A nanobody against a bacterial Immunity 22 family protein

The starting design was a nanobody of 114 residues, modelled against a bacterial Immunity 22 family protein. It met the target with all three CDR loops and part of its framework. Every structure and outcome here came from computational prediction, and no binding was measured in an experiment.

Target sequence: MAMEVSHIWIGVFASSAFEDYFMEHYGDDEAPINRFAEEQGEVFYDHDWIEISYLDDSEASDIRSFVAEHSYSENYLDAVCERAVALRVDRINVFVIADKNEFDNPRSVTGTNYRLEYLGEFNCFT

Starting nanobody: QVQLVETGGGLVQPGGSLRLSCTASGFTRRFIILTWYRQAPGKQRELVAVIFGEGGKSNYTDSVRGRFTISRDNTKNMVYLQMNSLKPEDTAVYYCNVGGRGSWGQGTQVTVSS

Backbone model:
Amino acid sequence: MAMEVSHIWIGVFASSAFEDYFMEHYGDDEAPINRFAEEQGEVFYDHDWIEISYLDDSEASDIRSFVAEHSYSENYLDAVCERAVALRVDRINVFVIADKNEFDNPRSVTGTNYRLEYLGEFNCFT
Amino acid sequence: QVQLVETGGGLVQPGGSLRLSCTASGFTRRFIILTWYRQAPGKQRELVAVIFGEGGKSNYTDSVRGRFTISRDNTKNMVYLQMNSLKPEDTAVYYCNVGGRGSWGQGTQVTVSS
């Protein structure tokens, strides 16, 4: 049994904000790949080690249902839901989980039409 | 959990074409990042193409730009890779991935040989 450590974020994004925030740009190795990487203090992340999911605002669902569909969710589902309650987040439409090694200093960020909350590190048994 | 099935591979001559398909099941959410990777014997798995957002914007590794086209059917959570002008160096097992991290399917073998 292998154990991996993952970072988890949850978010509420207007649909127009989501695409702009996560749109990736290649060709300049010194510029962050997208706004998400930039705000997390990274230039790049490996797609093999990150999972990014989105629901349209009109399809926003309760947190438990949305999170339960992700890899190894039984390891972190209850904890994520408890944290969301503490943050008074009723609904989310963005979920991000990444291997610990992809981000050195993950953080919560807020902009005009979005809120992305960093929930911490979670053990995942693979 | 999400299950991925890649299809459409085969043996083709240089200059030929193949269309790969990826069927994802076991979920109801929409993935934002949909990718094709490939792995040749003895090499690390490498990114080939990525498509993301509901607008379907895409990008490609330099070695396939202009020859391969990634596309998606959002109503069925299906991803396609149209491969034209195939070269021997495109020989590999091709894998799709939805949302990034997670389980990998068995892949589909593409062999380009005369």
């Amino acid at each position: 049994m292998a154990m991996e450590v993952s970072h988890i974020w949850i978010g509420v994004f207007a649909s127009s904000a989501f695409e702009d925030y996560f749109m990736e740009h290649y060709g300049d190795d010194e510029a962050p790949i997208n706004r998400f990487a930039e705000e997390q203090g990274e230039v790049f992340y490996d797609h093999d080690w990150i999972e990014i999911s989105y629901l349209d605002d009109s399809e926003a669902s309760d947190i438990r249902s949305f999170v339960a569909e992700h890899s190894y969710s039984e390891n972190y589902l209850d904890a994520v839901c408890e944290r969301a309650v503490a943050l008074r987040v009723d609904r989310i439409n963005v979920f991000v989980i990444a291997d610990k090694n992809e981000f050195d200093n993950p953080r919560s960020v807020t902009g005009t039409n979005y809120r992305l909350e960093y929930l911490g590190e979670f053990n995942c048994f693979t | 959990q999400v299950q991925l099935v890649e299809t459409g591979g085969g043996l083709v001559q240089p200059g030929g074409s193949l269309r790969l398909s990826c069927t994802a099941s076991g979920f109801t959410r929409r993935f934002i990042i949909l990718t094709w990777y490939r792995q040749a014997p003895g090499k690390q798995r490498e990114l080939v193409a990525v498509i993301f957002g509901e607008g379907g914007k895409s990008n490609y590794t330099d070695s396939v730009r202009g020859r391969f086209t990634i596309s998606r059917d959002n109503t069925k959570n299906m991803v396609y890779l149209q491969m034209n002008s195939l070269k021997p160096e495109d020989t590999a097992v091709y894998y799709c991935n939805v949302g990034g991290r997670g389980s990998w399917g068995q892949g589909t073998q593409v062999t380009v040989s005369s």

Residues are numbered sequentially along each chain, without an antibody numbering scheme. In CDR1, R29 and R30 paired with acidic target residues, while I32 lay against target F18 and Y54. In CDR2, F52 rested on target F22 and M23. R101 of CDR3 reached target E4, S6 and W49, and the framework sat against target H47 and D48.

The substitution R29F, in CDR1, scored below the starting design. The arginine had formed salt bridges with target E51 and E69, hydrogen-bonded to S53 and H70, and rested on F66. A phenyl ring can supply none of those polar bonds, though the variant could not be placed reliably enough to show what it did instead.

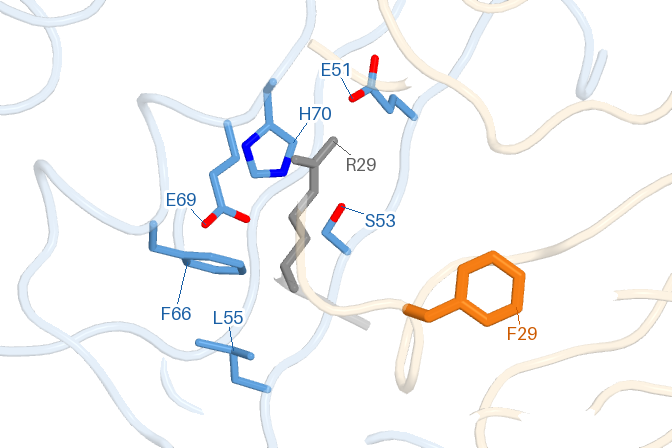
R29F laid onto the earlier pose near target E51, F66 and E69, with the old side chain gray, the new one orange and target residues blue. The close-ups each come from a single predicted structure, whose polar contacts are dashed; the text counts only contacts that most of the models share.

R29K scored about level with the starting design. Lysine kept the charge but gave up the arginine's whole network, only grazing target Y54. That this cost so little suggested the network was worth less than it looked.

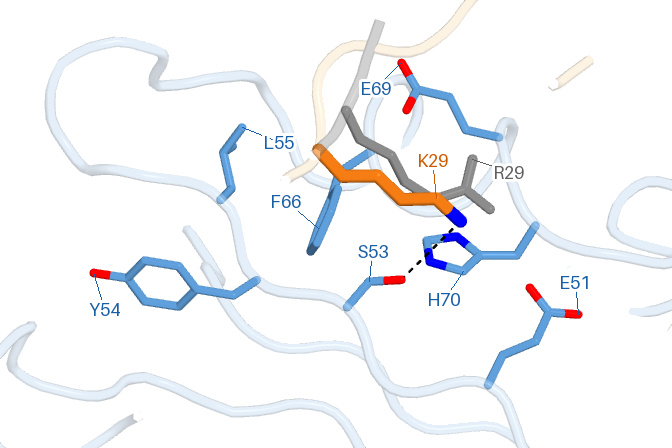
R29K among target E51, S53, Y54 and E69.

Next door, R30L was computed to be unfavorable. The arginine's salt bridge to target E59 was impossible for leucine, and no dependable pose emerged. Charge may have mattered here.

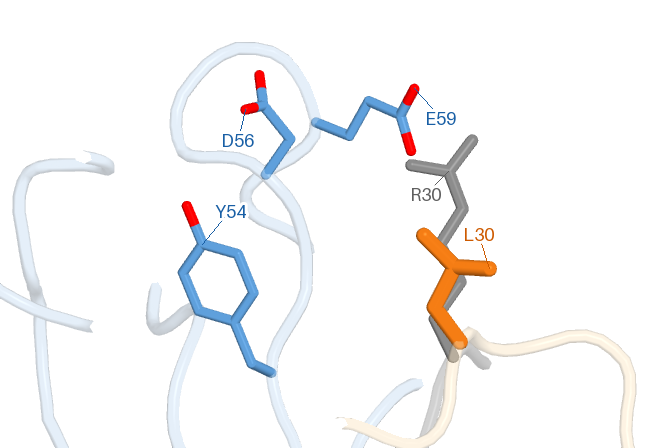
R30L beside target Y54, D56 and E59.

With R29G, computed binding went up, and this became the best design so far. Glycine merely brushed target Y54, L55, F66 and E69, and the nanobody shifted. Framework R45 lost its salt bridge to target D48, but the binder's N-terminus joined the interface: Q1 hydrogen-bonded to target E74, while V2 paired its backbone with E69 and lay against H70. Removing the side chain plausibly gave the loop room or flexibility to settle differently.

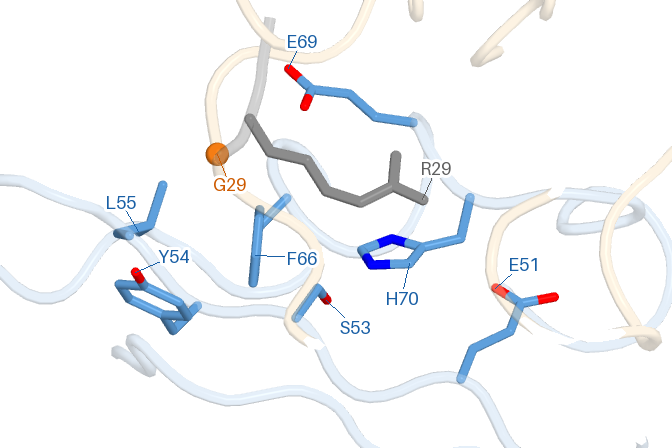
R29G near target Y54, L55, F66 and E69.

On this new background, R30N sent computed binding sharply down. R30 had been lying along target Y54 and D56, with a backbone hydrogen bond to the first and a salt bridge to the second. The short, neutral asparagine hardly reached target L55, and the binder took a different pose. As with leucine, loss of a long cationic side chain was a likely cause.

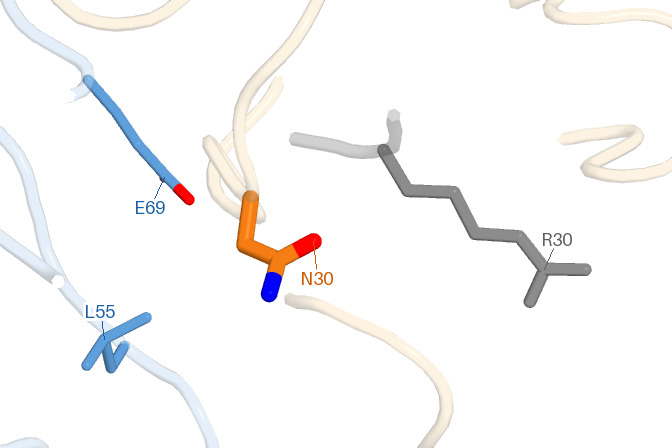
R30N, with the old binder laid onto the new pose, near target L55 and E69.

G102K, in CDR3, scored far below the best design so far. The glycine had sat in light contact with target E51, S71 and Y72, and the lysine variant had no reliable placement. Despite the nearby acid, there may have been no room for a side chain.

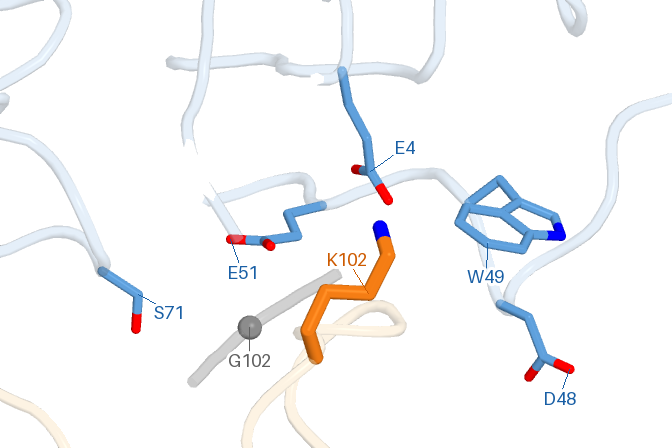
G102K near target D48, W49, E51 and S71.

F27S, in CDR1, was computed to be strongly unfavorable. The ring had nestled against target S53, F66, E69 and H70, a broad surface that a small polar serine could hardly cover. The resulting pose was uncertain.

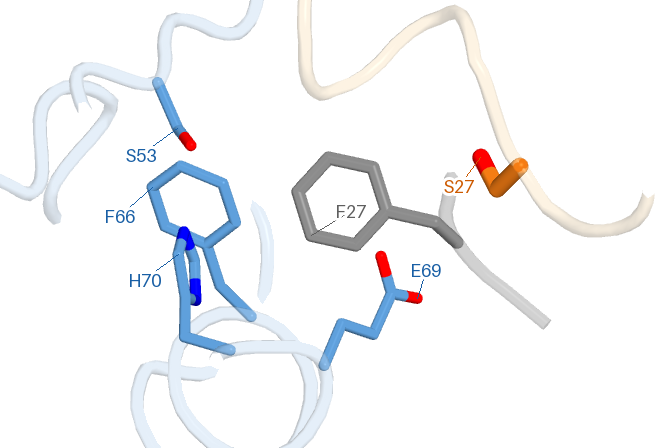
F27S beside target S53, F66, E69 and H70.

Computed binding also went down steeply with R101V in CDR3. Arginine had made a salt bridge with target E4 and leaned on W49 and I50. Valine kept nonpolar contact, with target W49, E51 and I97, which apparently could not replace the arginine's reach and charge.

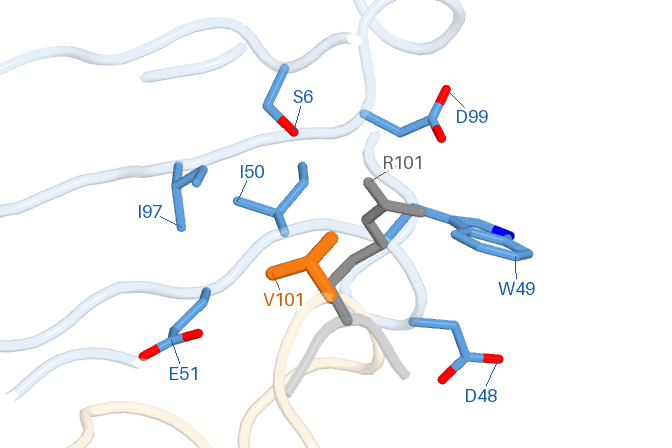
R101V among target W49, I50, E51 and I97.

F27L scored well below the best design so far. Leucine held no stable contact in place of the ring's, and the binder moved. Its I33 and Y37 gained contacts with target I52 and H47 respectively, but Q1 and V2 lost their hold on target E74, E69 and H70. Together with the serine result, this suggested that the site needed a large, flat ring and that hydrophobicity alone was insufficient.

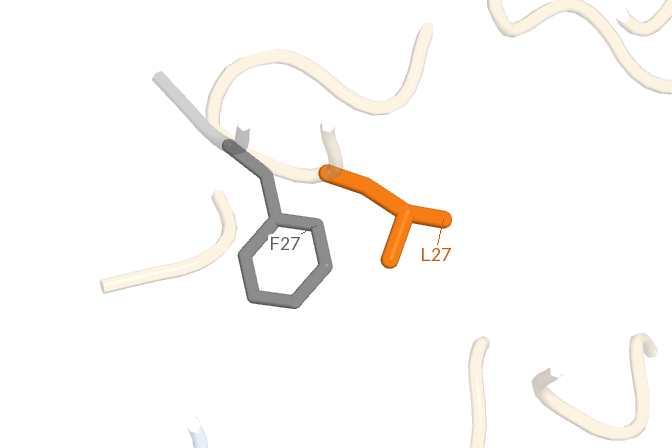
F27L, with the old binder laid onto the new pose and no target residue close enough to draw.

I32L, in CDR1, was computed to be favorable and was carried forward with R29G. Both side chains lay against target F18, F22, I52 and Y54, and both residues made a backbone hydrogen bond with I52. The unchanged contacts did not explain the gain, although leucine, which branches farther from the backbone, may have fitted this largely aromatic patch more comfortably.

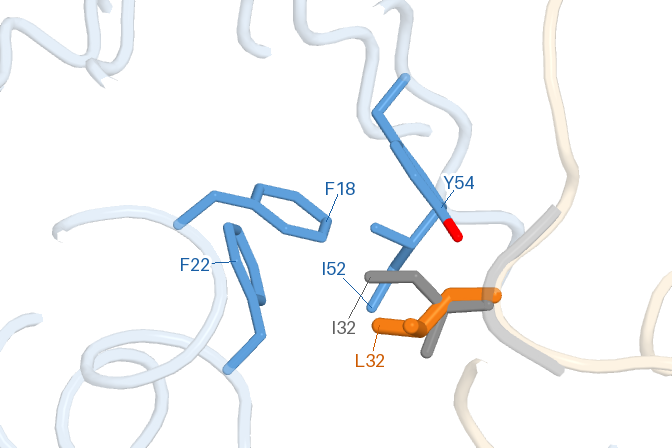
I32L against target F18, F22, I52 and Y54.

With F31T, also in CDR1, computed binding dropped a long way. The phenylalanine had covered target strand residues E51 and S53, whereas threonine only skimmed I52 and S53. The binder's F27 also lost contact with target S53, and R101 with A98, so the ring may have supported other parts of the interface.

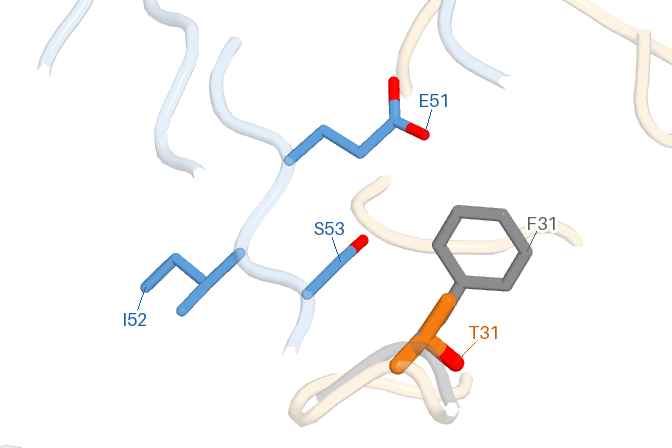
F31T over target E51, I52 and S53.

G26P, at the start of CDR1, was computed to be highly unfavorable. Glycine had just touched target E69, and proline made no lasting contact. Elsewhere, binder F31, E54 and S103 lost contacts with target E51, Y54 and Y72 respectively. Proline restricts the backbone and may have distorted the loop.

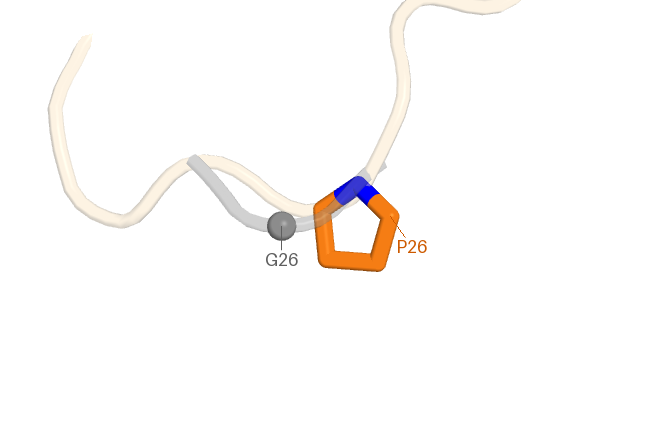
G26P, with no target residue close enough to draw.

F31W scored far below the best design so far. Although larger, tryptophan made only glancing contact with the target strand from E51 to Y54. Binder V2 lost its backbone bond to target E69, and R101 came away from I50 and A98. Since smaller and larger replacements both fared poorly, the space seemed matched to phenylalanine.

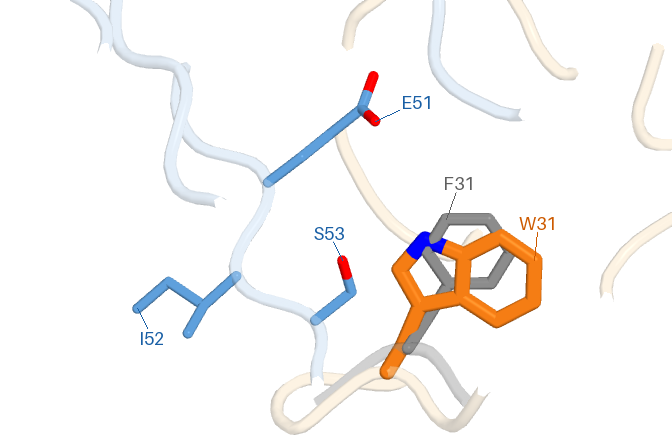
F31W over target E51, I52 and S53.

In CDR2, E54G lowered computed binding greatly. The binder's glutamate had hydrogen-bonded to target Y54 and rested against it, while glycine only grazed target E19. Binder I33 gained contact with target I52, but F27 slipped off S53 and H70, and Q1 lost its bond to the Y72 backbone. The glutamate probably helped steady the pose.

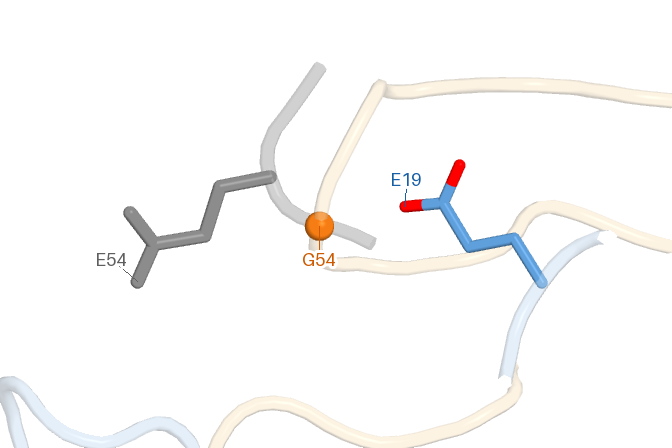
E54G, with the old binder laid onto the new pose, near target E19.

R101V, now tested with L32 in place, again scored below the best design so far, though less severely. Here arginine had bonded to target E4 and S6 and stretched across W49, I50, I97 and A98. Valine retained only I97, and a new contact between binder Y37 and target D48 did not compensate. Length and a polar tip again appeared useful.

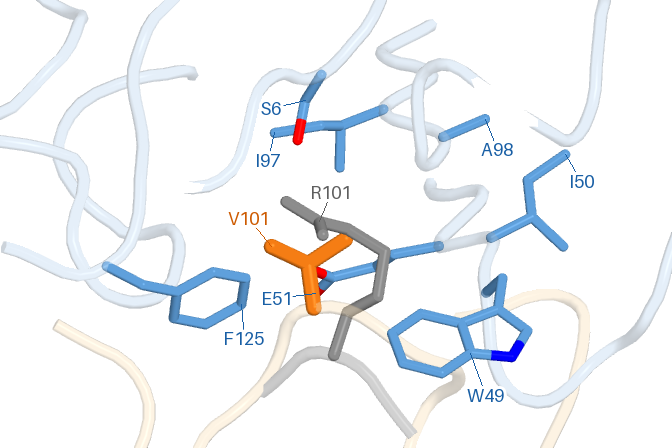
R101V near target S6, W49, I50, I97 and A98.

F52Y, in CDR2, raised computed binding and joined R29G and I32L in the best design so far. Phenylalanine had lain against target M23, E24 and H47. Tyrosine kept the latter two contacts and added hydrogen bonds to target E24, Y45 and the backbone of F22. The added hydroxyl seemed to satisfy polar groups around a site that already accepted a ring.

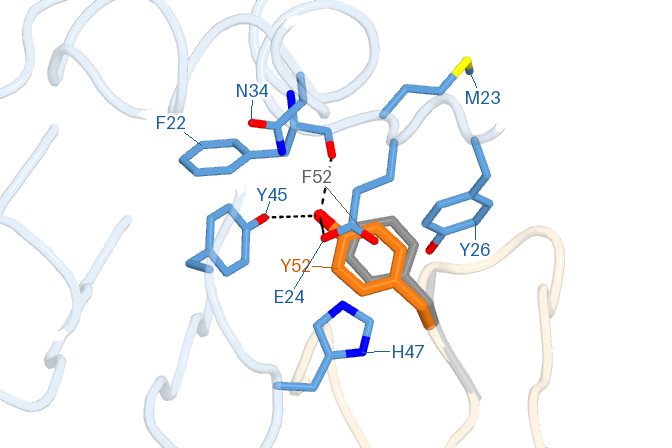
F52Y among target F22, M23, E24, Y45 and H47.

Y52R was computed to be very unfavorable. Arginine formed a salt bridge with target E24, hydrogen-bonded to Y26 and lay against Y26 and H47, but gave up the bonds to F22 and Y45. Binder R101 gained contact with target E51, while Q1 lost H70, S71 and Y72. Complementary charge appeared to be a poor trade for the tyrosine's fit.

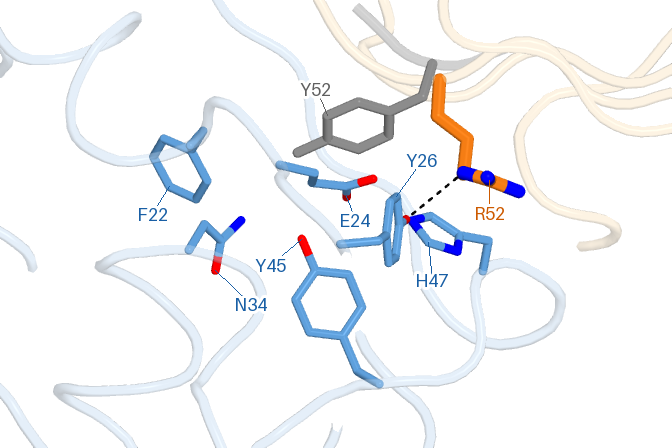
Y52R among target F22, E24, Y26, Y45 and H47.

With S103L, in CDR3, computed binding went far down. Serine had hydrogen-bonded to target S71 through both backbone and side chain, and had touched Y72. Leucine scarcely met S71. Binder Y52 picked up target M23, but Q1 lost H70, S73 and E74, suggesting that the bulkier nonpolar side chain disturbed this whole edge.

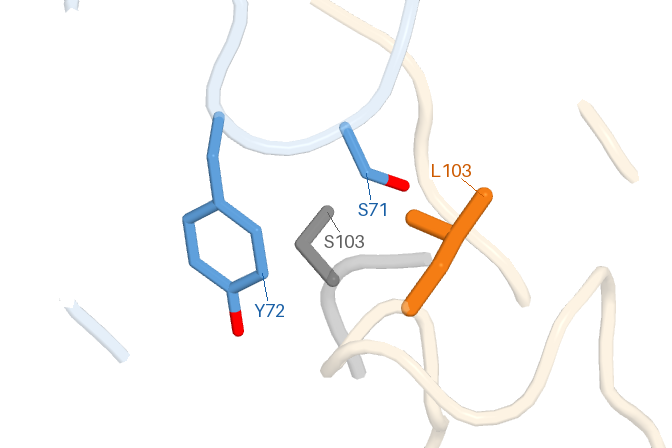
S103L beside target S71 and Y72.

The best design overall carried R29G, I32L and F52Y. It scored far above the start, and its interface was predicted with confidence.

Final nanobody: QVQLVETGGGLVQPGGSLRLSCTASGFTGRFLILTWYRQAPGKQRELVAVIYGEGGKSNYTDSVRGRFTISRDNTKNMVYLQMNSLKPEDTAVYYCNVGGRGSWGQGTQVTVSS

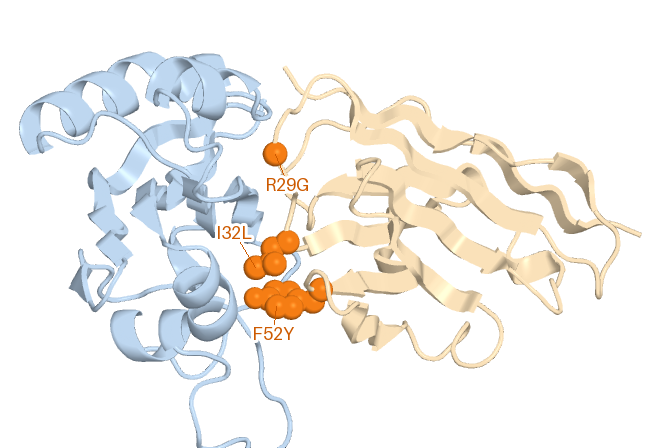
The final complex, with the target pale blue, the binder pale orange and the side chains that differ from the start as orange spheres.

The predictions favored an interface built around CDR1, with backbone hydrogen bonds from binder positions 30 and 32 to the target strand at Y54 and I52. They favored phenylalanine at 27 against target F66 and H70, phenylalanine at 31 over E51 and S53, and leucine at 32 against F18 and F22. Around this core, the preferred binder residues were arginine at 30 for target D56, tyrosine at 52 for E24 and Y45, glutamate at 54 for Y54, arginine at 101 for S6 and the surface around W49, and serine at 103 for S71. Glycine did best among the residues tried at 26, 29 and 102, and the binder's N-terminus contributed contacts along target E69 to E74.

The predictions argued against resizing the CDR1 rings, shortening the arginines at 30 and 101, stripping the side chain from 54, stiffening position 26, or adding bulk at 102 and 103. They also gave no support to adding positive charge merely because a target acid lay nearby.